# Nanobody swaps against a Pseudonocardiaceae excisionase family protein

An arginine in a loop, beside a largely hydrophobic helical surface, marks this site on an excisionase family DNA binding protein from Pseudonocardiaceae. All structures and binding outcomes here were computed, and none was measured.

Target sequence: MSLEVLNNSIRDDRVEPEDEPCRTDLPRPIVLTVKEACQVLRISRWTLYDLIRARAIETITIGRSRRIPVSSVSKYIERRLAEDLQ

Starting nanobody: QVQLQESGGGTVQPGGSLKLSCSAAPEIASSINYMGWFRQAPGQEREFVAGILLSLGGTYYADSVKGRFTISRDNAMNAVYLQMNSVKAEDTAVYYCAALRSFPGRLGPGGMDYWGQGTQVTVSS

This is the structural model for those sequences.
């Protein structure tokens, strides 16, 4: 985005290499730590592990670290909607 | 004291659009994690329309409204919106905003922690 063409109307100013790119979106995590997943769902670690043991939320393990994919949270909510609305 | 307040209801022609709003009172805004819209036509059970997970922004829709309705949020205003496009006669109902504090709470009508008073949407030819 540093070429002169890129500086058209959007930038409407000047210079490139020394300029930091404009950051409109920060990267979102693809996976969550256990702490982050608890924060996202507003539950205790105890409750999160209950959901994991019940296979309501799928996780992955990297070494000794458990991670909760963001997609697992979404699938959990979709399953809860399907089950709770029946 | 009103904890969730809906607005934006009214009469709209088939194929038209309408935007509903729901604002959460400040005293509950920091404690809720999921908000959704339900609707109830006369003689019918209250049914799920759309929901949003406030922490991650994930959105969820009933099949009957998918592709036509969009739920969104405004964190600055503690509000969620339901943009209703391509409305049909069967969309006529009272629309209720609801909120849940934490999982694993139930996402059906009996499991929500807070409810609004409802706003009427009428699709008339």
């Amino acid at each position: 985005m540093s070429l002169e063409v890129l500086n058209n109307s959007i930038r409407d100013d000047r210079v490139e290499p020394e300029d930091e790119p404009c950051r409109t979106d920060l990267p979102r995590p693809i996976v969550l730590t256990v702490k982050e997943a608890c924060q996202v769902l507003r539950i205790s670690r105890w409750t999160l592990y209950d959901l994991i043991r019940a296979r309501a939320i799928e996780t992955i393990t990297i070494g000794r670290s458990r991670r909760i994919p963001v997609s697992s949270v979404s699938k959990y909510i979709e399953r809860r909607l399907a089950e709770d609305l029946q | 004291q009103v904890q969730l307040q809906e607005s934006g209801g009214g009469t709209v022609q088939p194929g038209g659009s309408l935007k509903l709003s729901c604002s959460a009172a400040p005293e509950i805004a920091s404690s809720i994690n999921y908000m959704g819209w339900f609707r109830q036509a006369p003689g019918q059970e209250r049914e799920f329309v759309a929901g949003i997970l406030l922490s991650l922004g994930g959105t969820y829709y009933a099949d009957s409204v998918k592709g036509r309705f969009t739920i969104s949020r405004d964190n600055a205003m503690n509000a969620v919106y339901l943009q209703m496009n391509s409305v049909k006669a069967e969309d006529t109902a009272v629309y209720y905003c609801a909120a849940l504090r934490s999982f694993p709470g139930r996402l059906g009508p009996g499991g929500m922690d807070y409810w609004g008073q409802g706003t009427q949407v009428t699709v008339s030819s």

Numbering is sequential along each chain and follows no antibody scheme. Every swap was made in the binder.

## I32→N and Y60→G

I32 in CDR1 grazed target R42, while Y60 in CDR2 lay against target I77, E78 and L81. Once both swaps were made, the predicted interaction was severely undermined. No reliable pose emerged. Losing the ring's cover over the helix was a plausible cause, though neither swap was isolated.

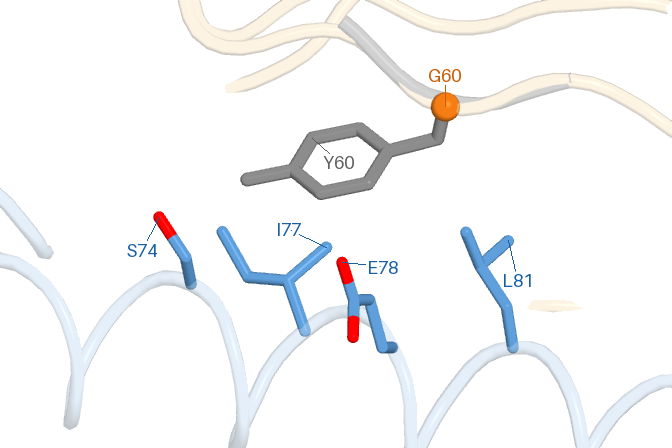
Y60→G near target I77, E78 and L81, with the old side chain gray, the new orange and target residues blue. Here and below, any dashes link polar atoms that lie close in one sampled model; the description keeps to bonds found in a majority of the models.

## S30→A and L107→Y

The backbone of S30 in CDR1 hydrogen-bonded to target R42. L107 in CDR3 rested on target R80 and L81, its backbone bonded to D84. This variant was predicted to bind far less strongly than the running best. Its placement was uncertain, and tyrosine may have been too bulky for the leucine's space.

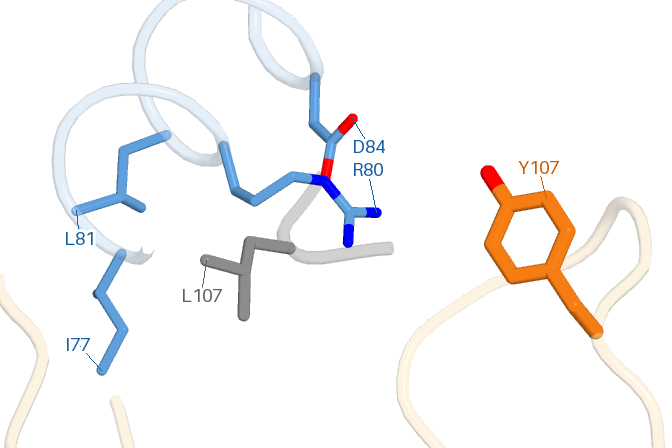
L107→Y beside target R80, L81 and D84.

## Y60→W and G108→L

Y60 covered target I77, E78 and L81, and G108 in CDR3 skimmed target D84 and L85. With these swaps, the modelled binder appeared to bind much less tightly. It found no convincing pose, and either larger side chain could have crowded the helix.

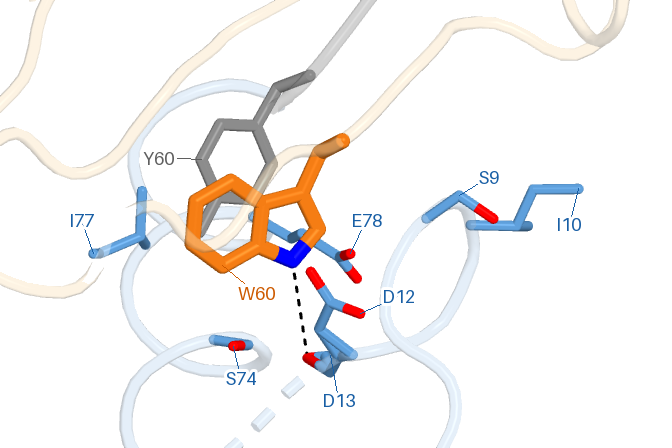
Y60→W with target residues including S74, I77 and E78.

## L56→A

L56 in CDR2 contacted target V40 and V73, with a backbone hydrogen bond to R28. According to the structural model, the swap greatly decreased binding. No dependable contacts could be assigned, but alanine was probably too short to reach both valines.

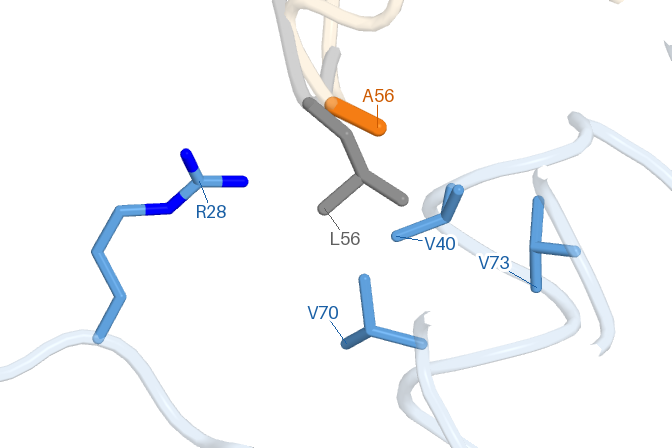
L56→A among target R28, V40, V70 and V73.

## Y34→H and G108→N

Y34 in CDR1 only brushed target L81, as G108 did target D84 and L85. Once these swaps were made, the computed interaction was badly weakened. The pose was unresolved, and such light original contacts did not explain the loss.

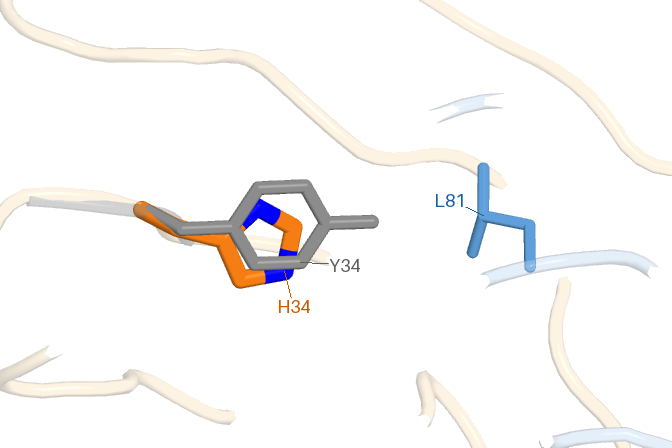
Y34→H near target L81.

## I32→Y and F103→W

I32 lay at the edge of target R42. F103 in CDR3 nestled against target L41, Y76 and I77, pairing backbones with L41. In the prediction, this variant seemed to bind less strongly than the running best. It could not be placed reliably. The larger indole may have disturbed that pairing, though I32→Y could also have contributed.

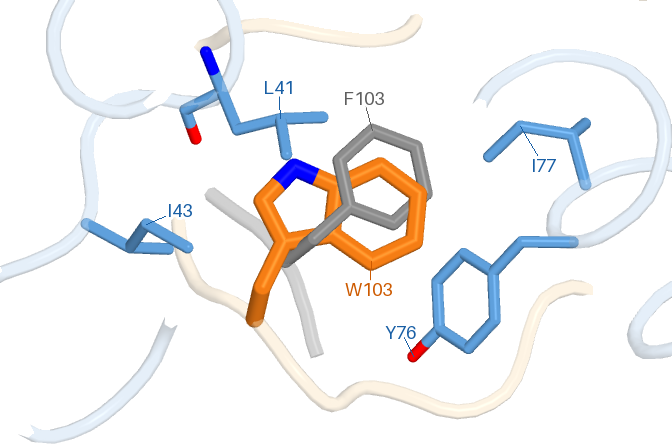
F103→W beside target L41, I43, Y76 and I77.

## G105→E and R106→K

In CDR3, G105 lightly touched target R80 and D84, and R106 leaned on that same aspartate. With both swaps, the binder was expected to bind less tightly. No clear pose formed. Possible causes included repulsion from target D84 and the loss of glycine's flexibility.

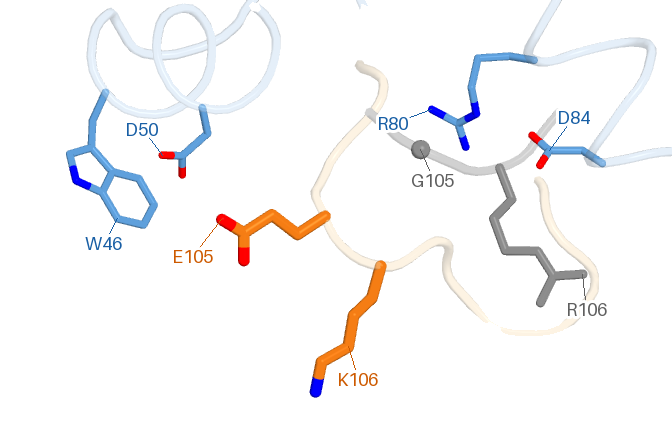
G105→E and R106→K near target R80 and D84.

## Y60→D

Y60 spanned target I77, E78 and L81. According to the model, this lone swap sharply decreased binding. The geometry was uncertain, but aspartate removed the ring and probably brought negative charge near target E78. With the glycine and tryptophan designs, this suggested a close fit for tyrosine.

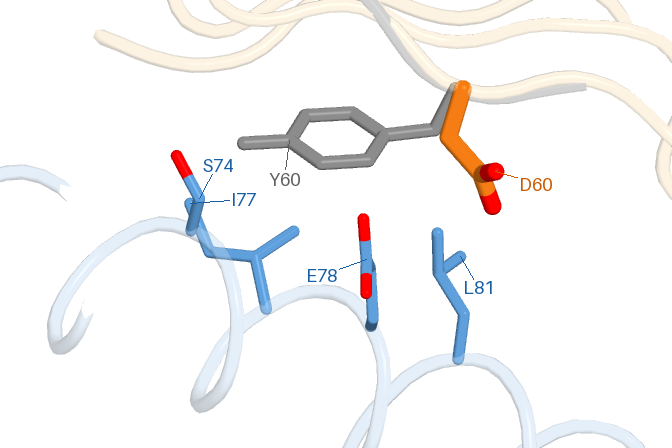
Y60→D beside target I77, E78 and L81.

## L107→N

L107 sat against target R80 and L81. Once it became asparagine, the predicted interaction was greatly undermined. No trustworthy pose remained. Asparagine is similar in size but polar, so the position likely needed a hydrophobic side chain.

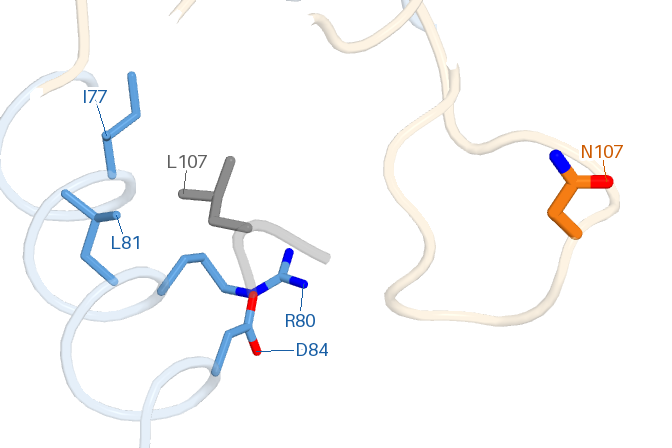
L107→N near target R80, L81 and D84.

## S55→T and L107→Y

S55 in CDR2 touched target V40 and hydrogen-bonded to its backbone, while L107 met target R80, L81 and D84. This variant was predicted to bind less strongly than the running best, still the starting nanobody. Its contacts were unresolved. Both designs with Y107 had lost ground, which cast suspicion on the ring without isolating it.

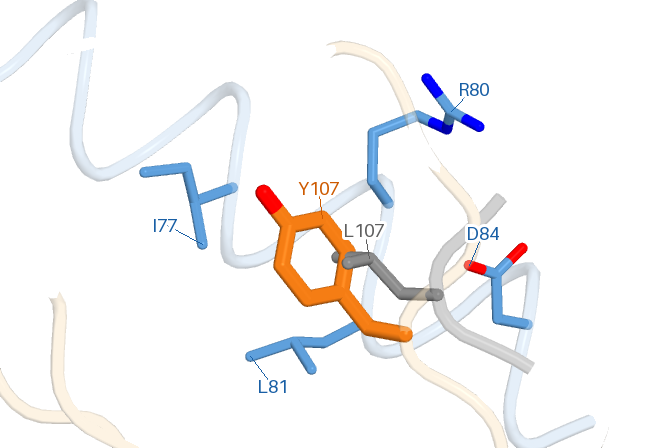
L107→Y with target I77, R80, L81 and D84.

## G58→L

G58 in CDR2 had no consistent target contact. With leucine there, the modelled binder appeared to bind much more tightly, and this design became the running best.

L58 settled against target V70 and S74. Binder L56 added contacts with target R28 and V70, and binder N33 bonded to the backbone of target L41, although binder R106 left target D84. Leucine probably extended the hydrophobic patch over unused helix surface.

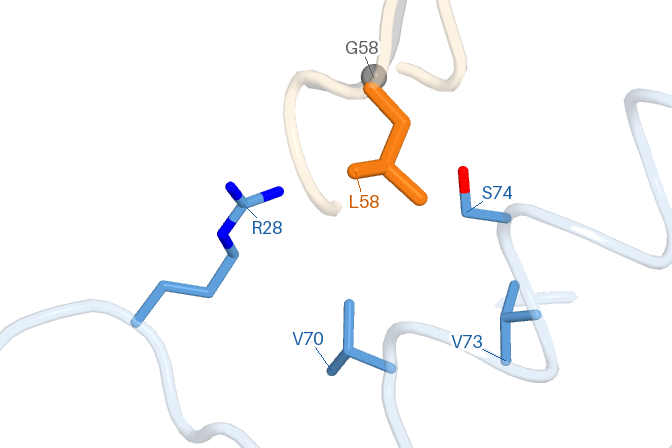
G58→L beside target V70, V73 and S74.

## S55→R and G105→Y

In the new running best, S55 contacted target V40, and the G105 backbone hydrogen-bonded to target R80. According to the model, these swaps greatly decreased binding. No credible pose emerged. Either larger residue might have interfered, though both designs replacing G105 had now fared poorly.

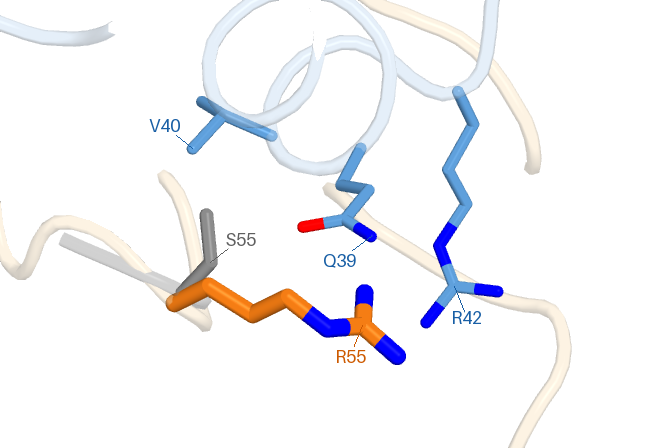
S55→R near target Q39, V40 and R42.

## S55→R and P104→A

S55 rested on target V40. P104 in CDR3 touched target T47, its backbone bonded to target R80. Once both swaps were made, the predicted interaction was strengthened, and they were carried forward with L58.

R55 only grazed target V40, and A104 target I43. Elsewhere, binder L53 reached target V40, binder S102 bonded to the backbone of target R42, and binder F103 traded contact with target Y76 for a backbone bond to R80. CDR3 may have resettled without proline, but neither swap could take sole credit. The result also pointed to G105→Y as the previous design's likelier problem.

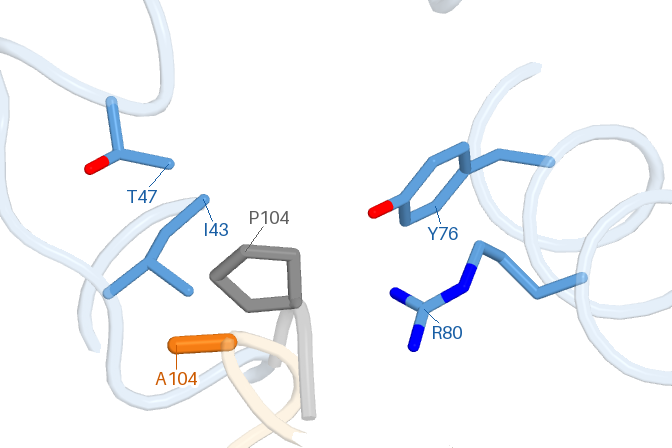
P104→A among target I43, T47, Y76 and R80.

## N33→A and G108→D

N33 in CDR1 hydrogen-bonded to the backbones of target V40 and L41 and touched R42. G108 skimmed target D84 and L85. In the prediction, this variant seemed to bind more strongly than the running best, and both swaps were kept.

A33 still touched target R42, while D108 lay against target D84 despite their like charges. Target R42 exchanged a bond with the backbone of binder S30 for one with that of binder R101, bringing two positive charges close. These contacts did not readily explain the gain.

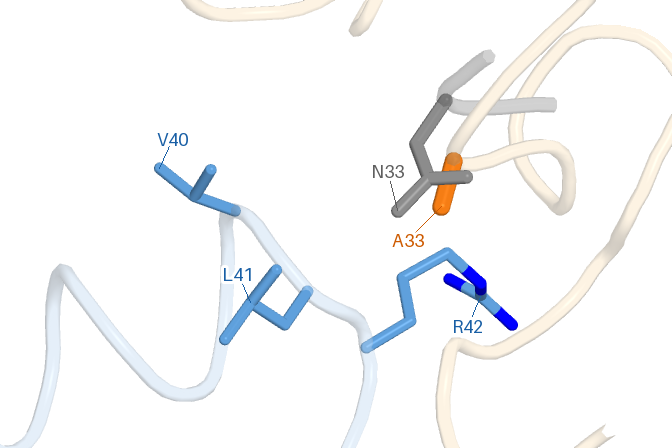
N33→A beside target V40, L41 and R42.

## Y34→R

Y34 made only glancing contact with target L81. With arginine there, the binder was expected to bind far less tightly. Its pose was indeterminate. Together with the histidine design, this hinted that tyrosine supported the binder's own loops.

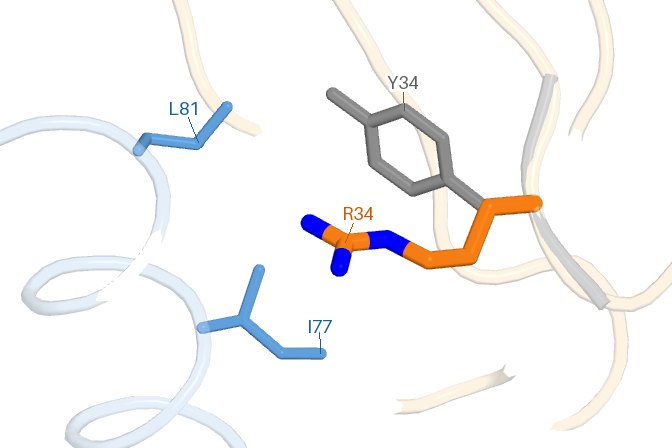
Y34→R near target I77 and L81.

## R101→G and D108→E

R101 in CDR3 bonded through its backbone to target R42, and D108 touched target D84, each near a like charge. According to the model, the swaps decreased binding. G101 kept the backbone bond and binder S30 regained its own, but E108 scarcely reached target D84. Binder R106 lost the contact and salt bridge it had by then formed with that aspartate, which may have outweighed any relief from repulsion.

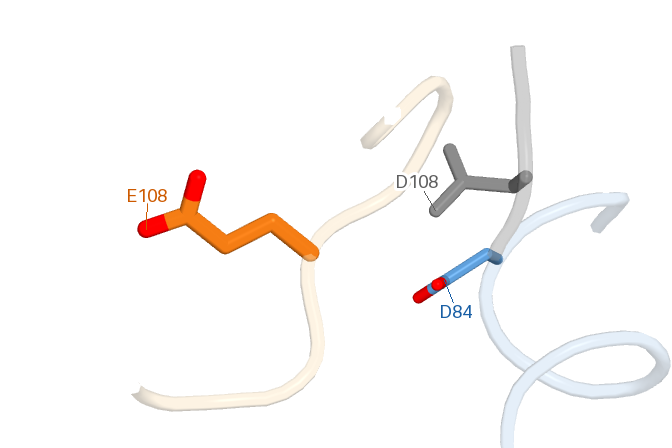
D108→E beside target D84.

## S30→R and R55→Y

S30 brushed target R42, and R55 lay against target V40. Once these swaps were made, the predicted interaction stayed about as in the running best, so neither was kept. R30 remained peripheral, while Y55 contacted target Q39, V40 and R42 without evident benefit.

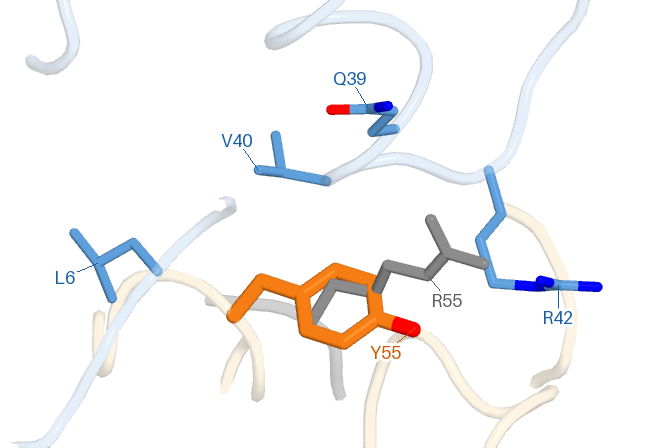
R55→Y with target Q39, V40 and R42.

## N33→A, S55→R, G58→L, P104→A and G108→D together

The best design carried these swaps. It had a confidently modelled interface and was predicted to bind far more strongly than the starting nanobody.

Final sequence: QVQLQESGGGTVQPGGSLKLSCSAAPEIASSIAYMGWFRQAPGQEREFVAGILLRLGLTYYADSVKGRFTISRDNAMNAVYLQMNSVKAEDTAVYYCAALRSFAGRLDPGGMDYWGQGTQVTVSS

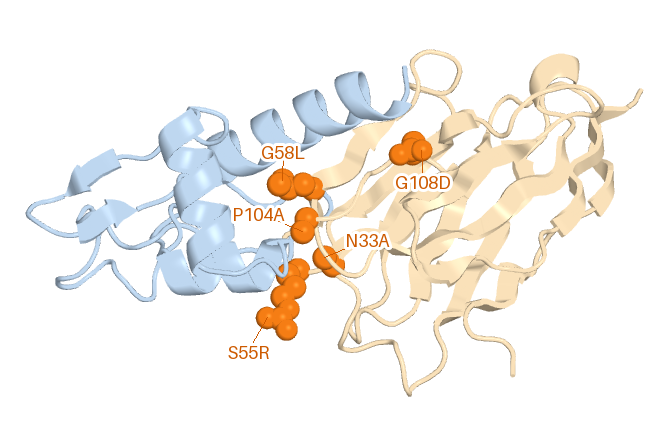
The final complex, with the target pale blue, the binder pale orange and side chains changed from the start as orange spheres.

## What this target wants from a binder

The predictions favored hydrophobic cover over the target's helices: leucines at binder positions 56 and 58 around target V40 and V70, tyrosine at 60 over target I77 and L81, and leucine at 107 against target R80 and L81. Binder F48 and L53 added to this surface but were never varied. G58→L was the only gain traced to a single swap.

At the target's L41 and R42, the favored design used binder F103 for packing and backbone pairing, with hydrogen bonds from binder S31, R101 and S102. Binder G105 offered its backbone to target R80, and binder R106 formed a salt bridge with target D84. The binder's A33, R55, A104 and D108 were supported only as paired swaps, and position 55 appeared to accept tyrosine too.

The predictions argued against shortening binder L56, making L107 polar, or putting charge at Y60 or Y34. Less directly, they disfavored replacing G105 or enlarging Y60, F103 or L107. Nearby like charges were tolerated, and were not by themselves a reason for a swap.